Student: How does a binder grip a site that mixes aromatic and aliphatic side chains with acidic ones, covering the greasy parts without stranding a charge? The target is a CENP-V/GFA domain-containing protein from Pseudomonadota, and the binder is a nanobody.

Target sequence: MSEKFTAHGKCLCGAVTFTAAAVVKEIGACHCSMCRTWSGGPFLGLDCGTQVTFIGDVSSFSSSDWAERGFCPHCGTHLFYKLIGNQTFIMPVGLFDAQTDLVFDHQIFIDEKPSYYSFKQTTPTMTGAEVFAALAPKE

Starting nanobody: QLQLVESGGGLVQAGGSLRLSCTASGSVSINGWFRQGPGKEREFVAYIISYDGKTYYADSVKGRFTISRDNAKNTLYLQMNSLKSEDTAVYYCAAVDDIYDKEAVWGKGTRVTVSS

The predicted pose of the binder on its target:
């Protein structure tokens, strides 16, 4: 459905490198408190699917029974949010070497965005309630 | 395998209150309430984030319903006050991830009927 591309990157110190074989070009911003605590600002992520290979030591923190957040143990660079159930990686956009054709596509938890920043781009947005409402099964 | 069990449903008069509970057979974070009214699709009611306890509510229940969790008992609660006939539904608890989860484990539901 969405076009996907192969991309590469590394942590700040270079001790961890990675290849993501099927990156979705649409950037999402998450403004929720957990993502802001993790990232020091809104989390700008790419859906990298399941085909991500890391070289080097990666540490992780279990943020819930369903997900973990990975980082370089040497420099602290935040590498991913990973869903344990299906092994999907959501990765900070800033990790990637090449940044062609990326699109700032959407924002979630817009009702949790602090007043001290805003993006100039106009995108679709969802509140936290709207995000969780979208999880309800449909007939 | 993993089972979620709701309890506390029943018949209540409009304006009344009811407290729902949900437990799991395993050690999983139970974090959401959904409901399905007669002839309607299942809809979101309330969610609590495991990490920081932050809560989210559907507009139709804000100010009337309160979600909470007892981590020691691994029990999720929904306190429902000022009940209306529109709140009549089967209520389901869920174990879902906070942001990107496309998979959920659902309970079997508990019926709430609000009489006018």
């Amino acid at each position: 459905m969405s076009e996907k591309f192969t991309a590469h990157g590394k942590c700040l110190c270079g001790a961890v490198t990675f290849t993501a074989a099927a990156v979705v070009k649409e950037i999402g911003a998450c403004h929720c408190s957990m993502c802001r605590t993790w990232s020091g600002g809104p989390f700008l992520g790419l859906d990298c699917g399941t085909q991500v290979t890391f070289i080097g030591d990666v540490s992780s923190f279990s943020s819930s029974d369903w997900a973990e957040r990975g980082f370089c143990p040497h420099c602290g660079t935040h590498l991913f949010y990973k869903l344990i159930g299906n092994q999907t990686f959501i990765m900070p956009v800033g990790l990637f070497d090449a940044q062609t054709d990326l699109v700032f596509d959407h924002q979630i938890f817009i009702d949790e965005k602090p007043s001290y920043y805003s993006f100039k781009q106009t995108t679709p947005t969802m509140t936290g309630a709207e995000v969780f409402a979208a999880l309800a099964p449909k007939e | 395998q993993l089972q979620l069990v709701e309890s506390g449903g029943g018949l209540v008069q409009a304006g009344g209150s009811l407290r729902l509970s949900c437990t799991a057979s395993g050690s999983v974070s139970i974090n959401g309430w959904f409901r399905q009214g007669p002839g309607k699709e299942r809809e979101f009611v309330a969610y609590i984030i495991s990490y920081d306890g932050k809560t989210y509510y559907a507009d139709s229940v804000k100010g009337r319903f309160t979600i909470s969790r007892d981590n020691a008992k691994n029990t999720l609660y929904l306190q429902m006050n000022s009940l209306k006939s529109e709140d009549t539904a089967v209520y389901y608890c869920a174990a879902v991830d906070d942001i990107y989860d496309k998979e959920a484990v659902w309970g079997k539901g508990t019926r709430v009927t609000v009489s006018s």

Tutor: The site spans helices, strands and loops, so shape matters alongside chemistry. All structures and binding effects here are computed, not measured. Numbering runs sequentially along each chain, with no antibody scheme, and residues are the binder's unless I assign them to the target.

Student: Does the first step, Y51F, favour binding or disfavour it?

Tutor: Neither, the prediction suggests. Y51 rests against target M34. Phenylalanine keeps that contact and also reaches target F61, so the hydroxyl seems dispensable in this setting. The starting design remains the running best.

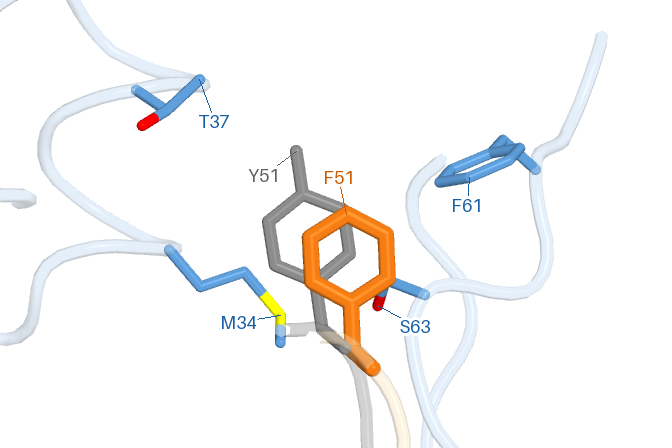
Y51F beside target M34, T37, F61 and S63, with the old side chain gray, the new one orange and target residues blue. These views use one predicted model apiece and draw its polar contacts as dashes; the text follows the consensus of the predictions, so the two can differ.

Student: Is the K54R variant predicted to be the better binder here?

Tutor: No, predicted worse. K54 lies against target E112, whereas the arginine variant cannot be placed reliably on the target. The positive charge is conserved, and the contacts do not explain the loss. K54 stays.

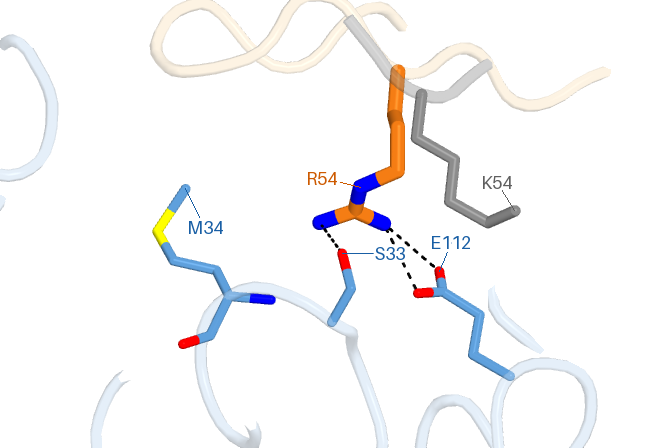
K54R near target S33, M34 and E112.

Student: With D97L, is binding tightened or loosened?

Tutor: Tightened, by the look of the prediction. D97 only grazes target W66, and leucine just brushes target W66 and G85. Elsewhere, I49 gains contact with target W66. Removing a charge beside that ring may make it easier to cover, though the direct contacts explain little. D97L joins the running best.

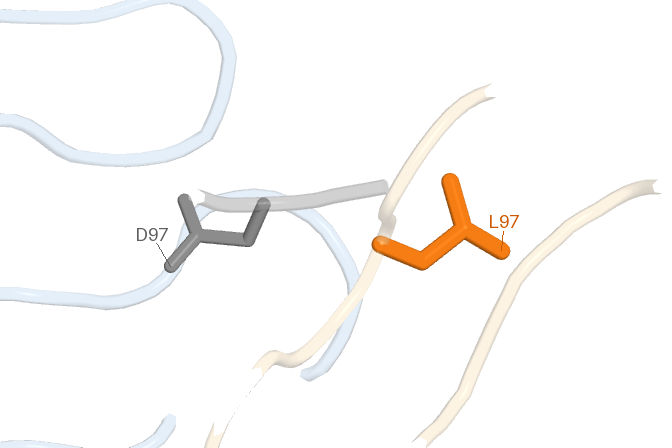
D97L, with the old binder laid onto the new pose and no target residue close enough to draw.

Student: Is Y51G/K54R/L97R a gain-of-affinity combination?

Tutor: No, it greatly reduces predicted affinity. In the running best, Y51 touches target M34, F61 and S63, K54 forms a salt bridge with target E112, and L97 sits at the fringe. The variant has no dependable binding arrangement, and the loss cannot be assigned to one substitution. None is kept.

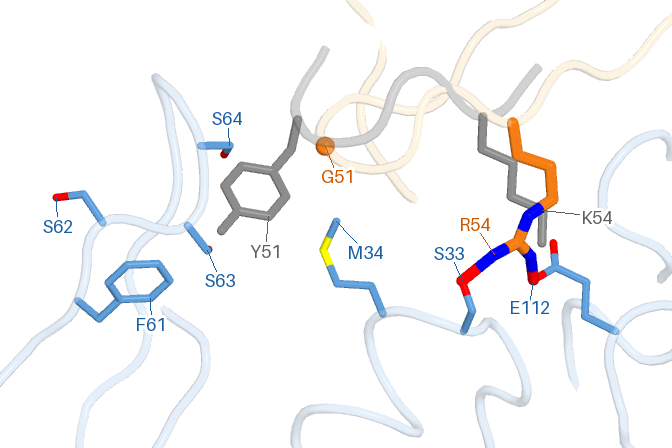
K54R and Y51G near target S33, M34, F61, S63 and E112.

Student: Quick sanity check on Y100F: gain, loss, or wash?

Tutor: A predicted wash. Y100 lies on target strand residues L83 and I90, and phenylalanine retains only the former. I49 gains target F132, while N31 loses its hydrogen bond to target D65 and K102 leaves target L135. The ring appears sufficient without its hydroxyl, but with no advantage, Y100 stays.

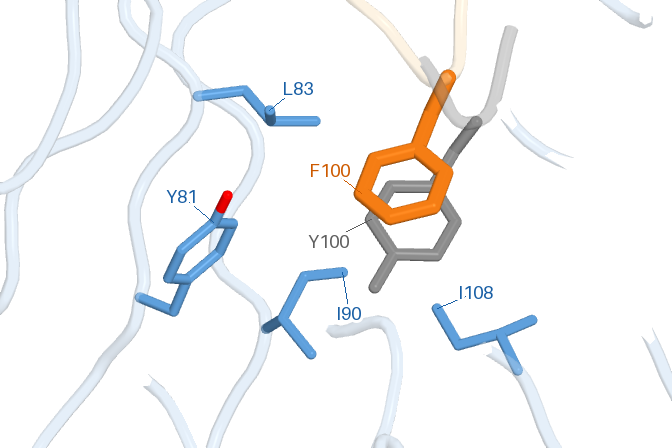
Y100F beside target Y81, L83, I90 and I108.

Student: Your verdict on K54S: a help, a hindrance, or neither?

Tutor: A predicted hindrance. Lysine both lies along target E112 and pairs with its charge, while serine makes no lasting contact. A short, neutral side chain probably leaves that carboxylate less well compensated. The running best stands.

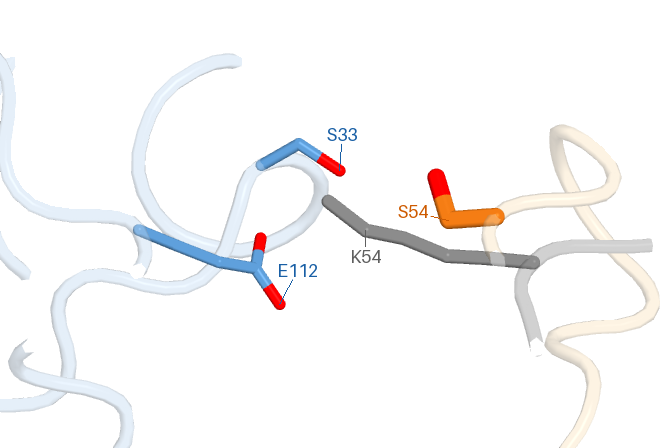
K54S near target S33 and E112.

Student: Does S29R/I49V/S50R favour binding or disfavour it?

Tutor: Disfavours it, as modelled. Both serines hydrogen-bond to target D65, S50 through its backbone too, and I49 touches target W66. The variant's placement is uncertain. Arginines near an aspartate sound attractive, but they may not fit where small donors do. This step cannot separate that from shortening I49, and all three are dropped.

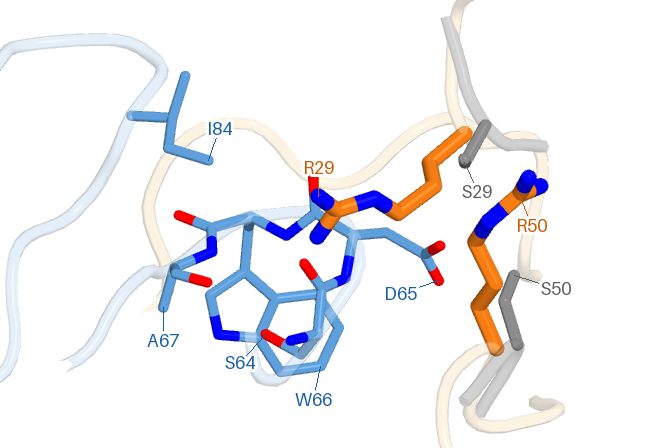
S29R and S50R, laid onto the earlier design's pose, near target S64, D65, W66, A67 and I84.

Student: Is Y51G/K54R/V96T predicted to be the better binder?

Tutor: No, predicted comparable. Glycine gives up the contacts of Y51, R54 keeps the salt bridge to target E112, and T96 adds target W66 to valine's contact with target L135. Y47 also picks up target L135 as K102 loses it, and I49 reaches target F132.

Student: Doesn't that share Y51G/K54R with a variant that fares far worse?

Tutor: Yes, so the difference lies in avoiding L97R, adding V96T, or both. A substitution's cost can depend on its company. The running best still carries only D97L.

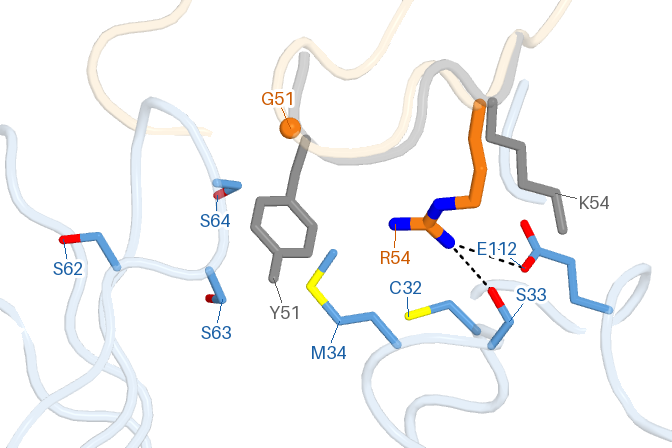
K54R and Y51G near target C32, S33, M34, S63 and E112.

Student: With Y51F/K54R/Y100P, is binding tightened or loosened?

Tutor: Greatly loosened, by the look of the prediction. No trustworthy complex emerges to compare with the old contacts, including those of Y100 on target L83 and I90. Proline removes that ring and constrains the loop backbone, making it a plausible culprit, but K54R is also unfavourable alone. Nothing carries forward.

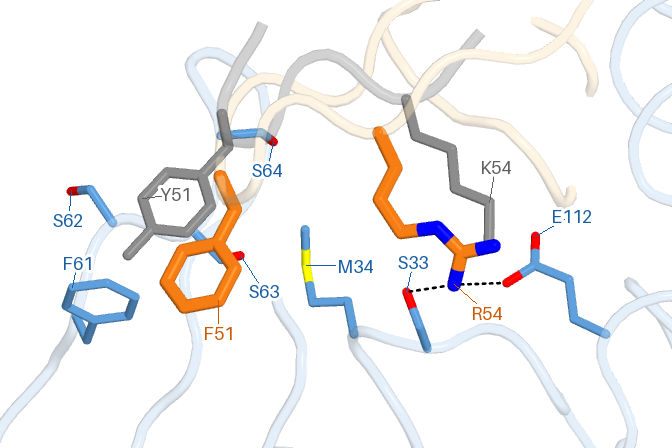
Y51F and K54R near target M34, F61, S63 and E112.

Student: Is N31R a gain-of-affinity substitution?

Tutor: No, it reduces computed affinity. N31 hydrogen-bonds to target D65, and arginine replaces that with a salt bridge and side-chain packing. The new pair may not repay the cost of desolvating and immobilising a long, charged side chain against this target loop. N31 stays.

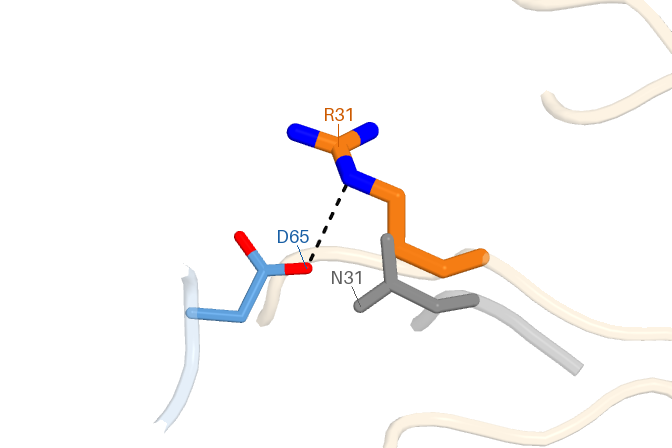
N31R beside target D65.

Student: Quick check on Y47V/Y51N/V96Y: gain, loss, or wash?

Tutor: A predicted gain. V47 keeps target F132 but releases target W66, and N51 holds none of the tyrosine's contacts steadily. Position 96 switches from target L135 to target W66, which N31 and D98 now touch as well, and I99 reaches target F109.

Student: Is anything else given up?

Tutor: The N31 hydrogen bond to target D65 goes, as do the contacts of F34 with target L135 and K102 with target A134. Enclosing the tryptophan may outweigh all that, although no substitution is isolated. All three enter the running best.

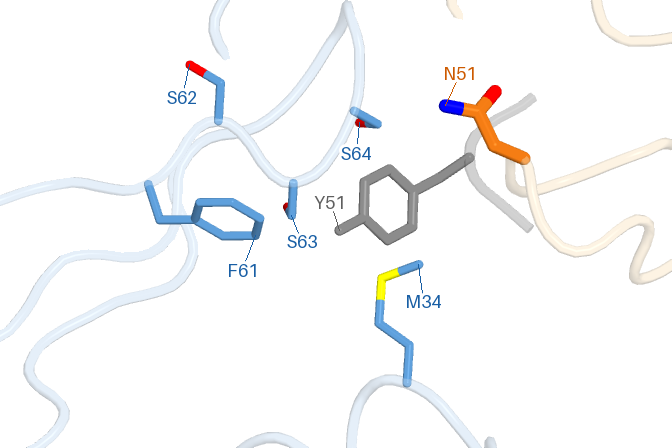
Y51N near target M34, F61, S62, S63 and S64.

Student: What is your verdict on Y56A: help, hindrance, or neither?

Tutor: A large predicted hindrance. Y56 nestles among target F109, E112, G128 and F132, hydrogen-bonding to the glutamate. With alanine, the nanobody finds no convincing position. A methyl group presumably cannot fill the space between those target rings, so Y56 stays.

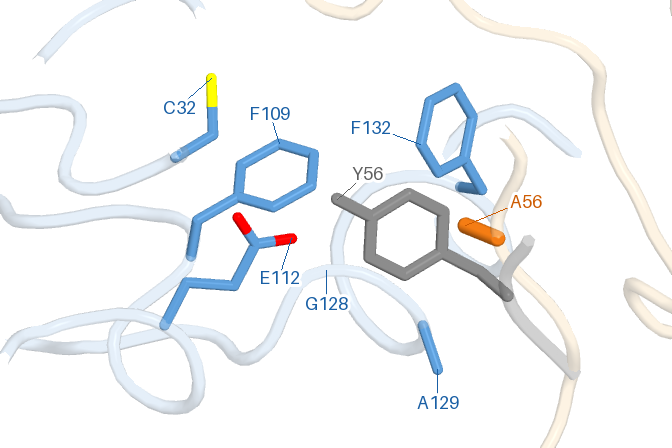
Y56A among target F109, E112, G128, A129 and F132.

Student: Does V47Y/I49R/Y56F favour binding or disfavour it?

Tutor: Favours it, in the prediction. Position 47 touches target F132 either way. F56 retains target F109, G128 and F132 but lacks the hydrogen bond to target E112. Position 49 leaves target W66, and as arginine it forms a salt bridge with target E112, hydrogen-bonds to target S33 and lies against target M34.

Student: So the glutamate changes partners?

Tutor: Yes, K54 loses its salt bridge to it. D52 also gains a hydrogen bond to target S33, while S29 and N31 lose packing against target D65 and W66 respectively. Arginine may make the tyrosine hydroxyl unnecessary, but credit belongs to the whole set, which becomes the running best.

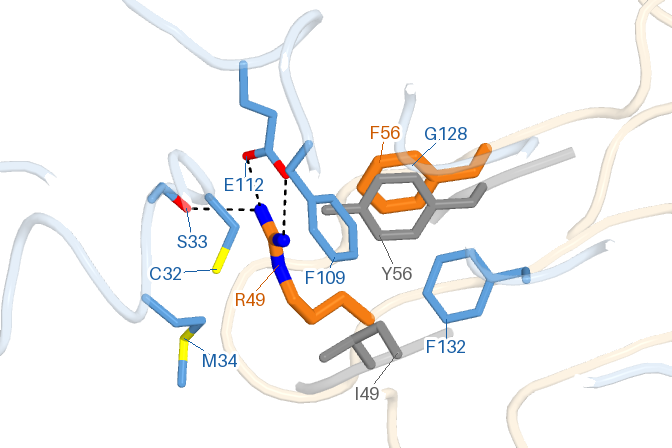
Y56F and I49R among target S33, M34, F109, E112, G128 and F132.

Student: Is F56V predicted to be the better binder?

Tutor: No, predicted far worse. Valine touches the target helix at G128, A129 and F132 but no longer reaches target F109, and a new contact between I99 and target I108 does not compensate. Together with Y56A, this suggests that the position needs a ring's reach and flat face, beyond simple hydrophobicity. F56 stays.

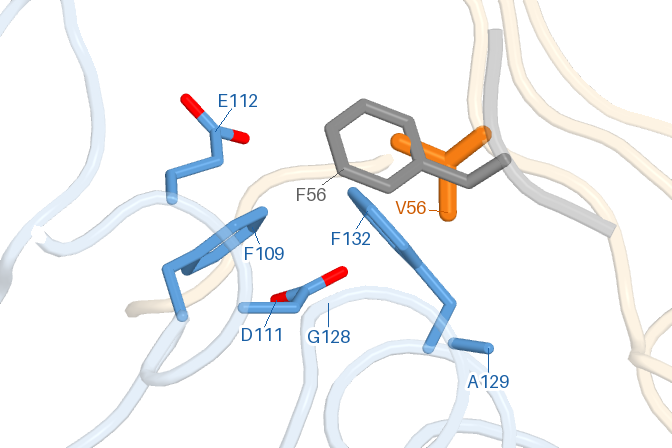
F56V among target F109, E112, G128, A129 and F132.

Student: With N51Y, is binding tightened or loosened?

Tutor: Tightened, as modelled. In the running best, N51 now touches target M34. Tyrosine keeps that contact and adds a hydrogen bond to target T37, while I99 gains target I108. Its longer reach plausibly helps, though the neutral Y51F step suggests that the hydroxyl's value depends on its surroundings. Y51 is carried forward.

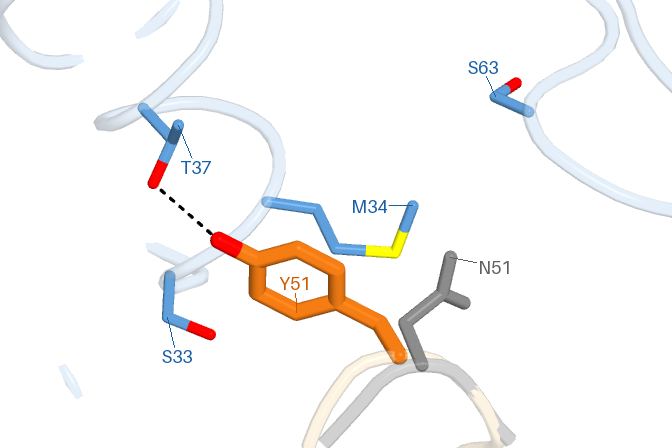
N51Y beside target S33, M34, T37 and S63.

Student: Is S29L/K54Y/D98A a gain-of-affinity combination?

Tutor: No, it sharply reduces predicted affinity. L29 loses serine's hydrogen bonds to target D65, and Y54 loses contact with target E112. D98 hydrogen-bonds to target W66 and Y81 and touches target L83, whereas alanine keeps only that last contact.

Student: Does the rest of the interface stay put?

Tutor: The binder shifts. L2, F34 and Y47 gain target W66, F132 and G128 respectively, but V28 leaves target D65, F44 leaves target A129, and R49 loses its hydrogen bond to target S33. The replaced polar groups probably help hold the binder in register, though their shares are unknown. None of this is kept.

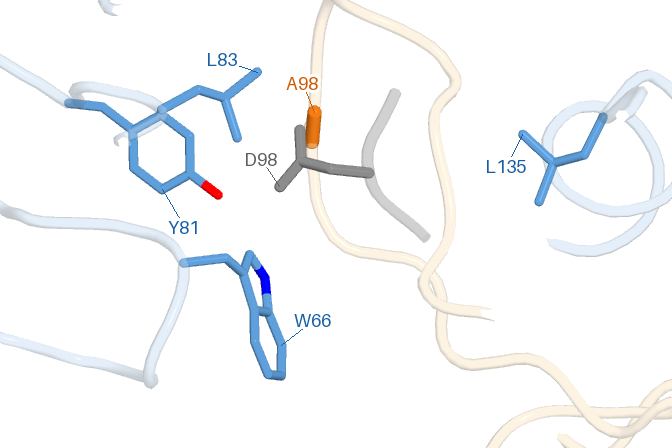
D98A near target W66, Y81, L83 and L135.

Student: And K54N/F56Y/Y100F: gain, loss, or wash?

Tutor: A large predicted loss. N54 only skims target E112, Y56 adds a hydrogen bond to it while keeping the ring's contacts, and F100 still lies on target Y81, L83 and I90. Losing lysine's charge may contribute, as with K54S, but such modest contact changes do not explain the size of the drop. The running best stands.

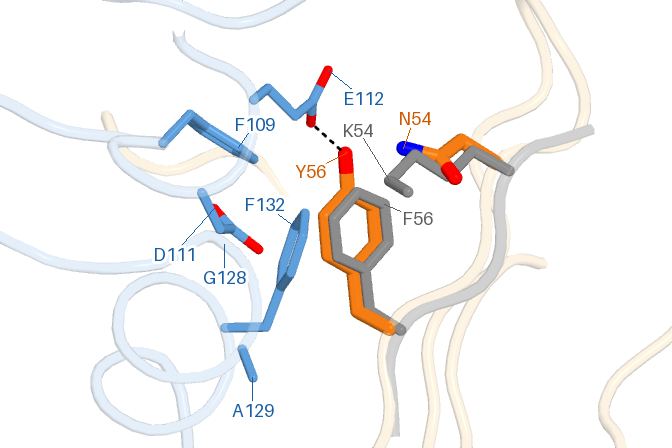
F56Y and K54N near target F109, D111, E112, G128 and F132.

Student: Which design is best overall?

Tutor: The one carrying I49R/Y56F/V96Y/D97L, with positions 47 and 51 back at their starting tyrosines. It is predicted to bind far better than the start, and its interface is modelled with confidence.

Its sequence: QLQLVESGGGLVQAGGSLRLSCTASGSVSINGWFRQGPGKEREFVAYIRSYDGKTFYADSVKGRFTISRDNAKNTLYLQMNSLKSEDTAVYYCAAYLDIYDKEAVWGKGTRVTVSS

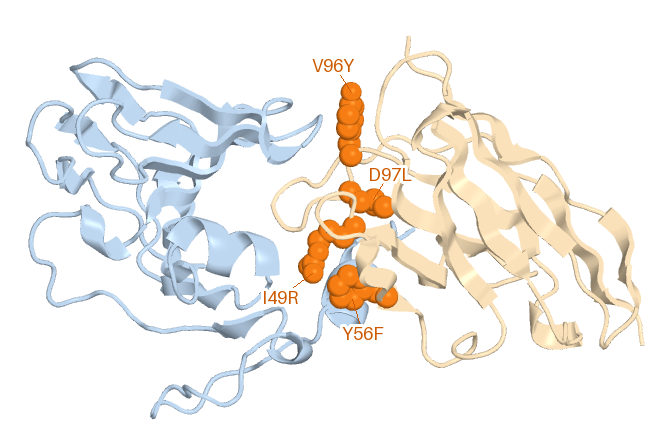
The whole final complex, with the target pale blue, the binder pale orange and side chains that differ from the start as orange spheres.

Student: What does this target want from a binder?

Tutor: The predictions favour broad nonpolar coverage, most clearly an aromatic ring at 56 spanning target F109 and F132. In the best design, F44 and Y47 also cover target F132, Y96 lies on target W66, Y51 on target M34, and Y100 on target Y81, L83 and I90. Leucine is preferred to aspartate at 97, beside target L135.

They also favour well-fitted polar partners: R49 and K54 around target E112, a small donor such as S29 at target D65, and D98 accepting hydrogen bonds from target W66 and Y81. Support for positions 29, 49, 96 and 98 comes only from combined substitutions. The predictions argue against shrinking 56, shortening 54, crowding target D65 with arginine and, less certainly, placing proline at 100.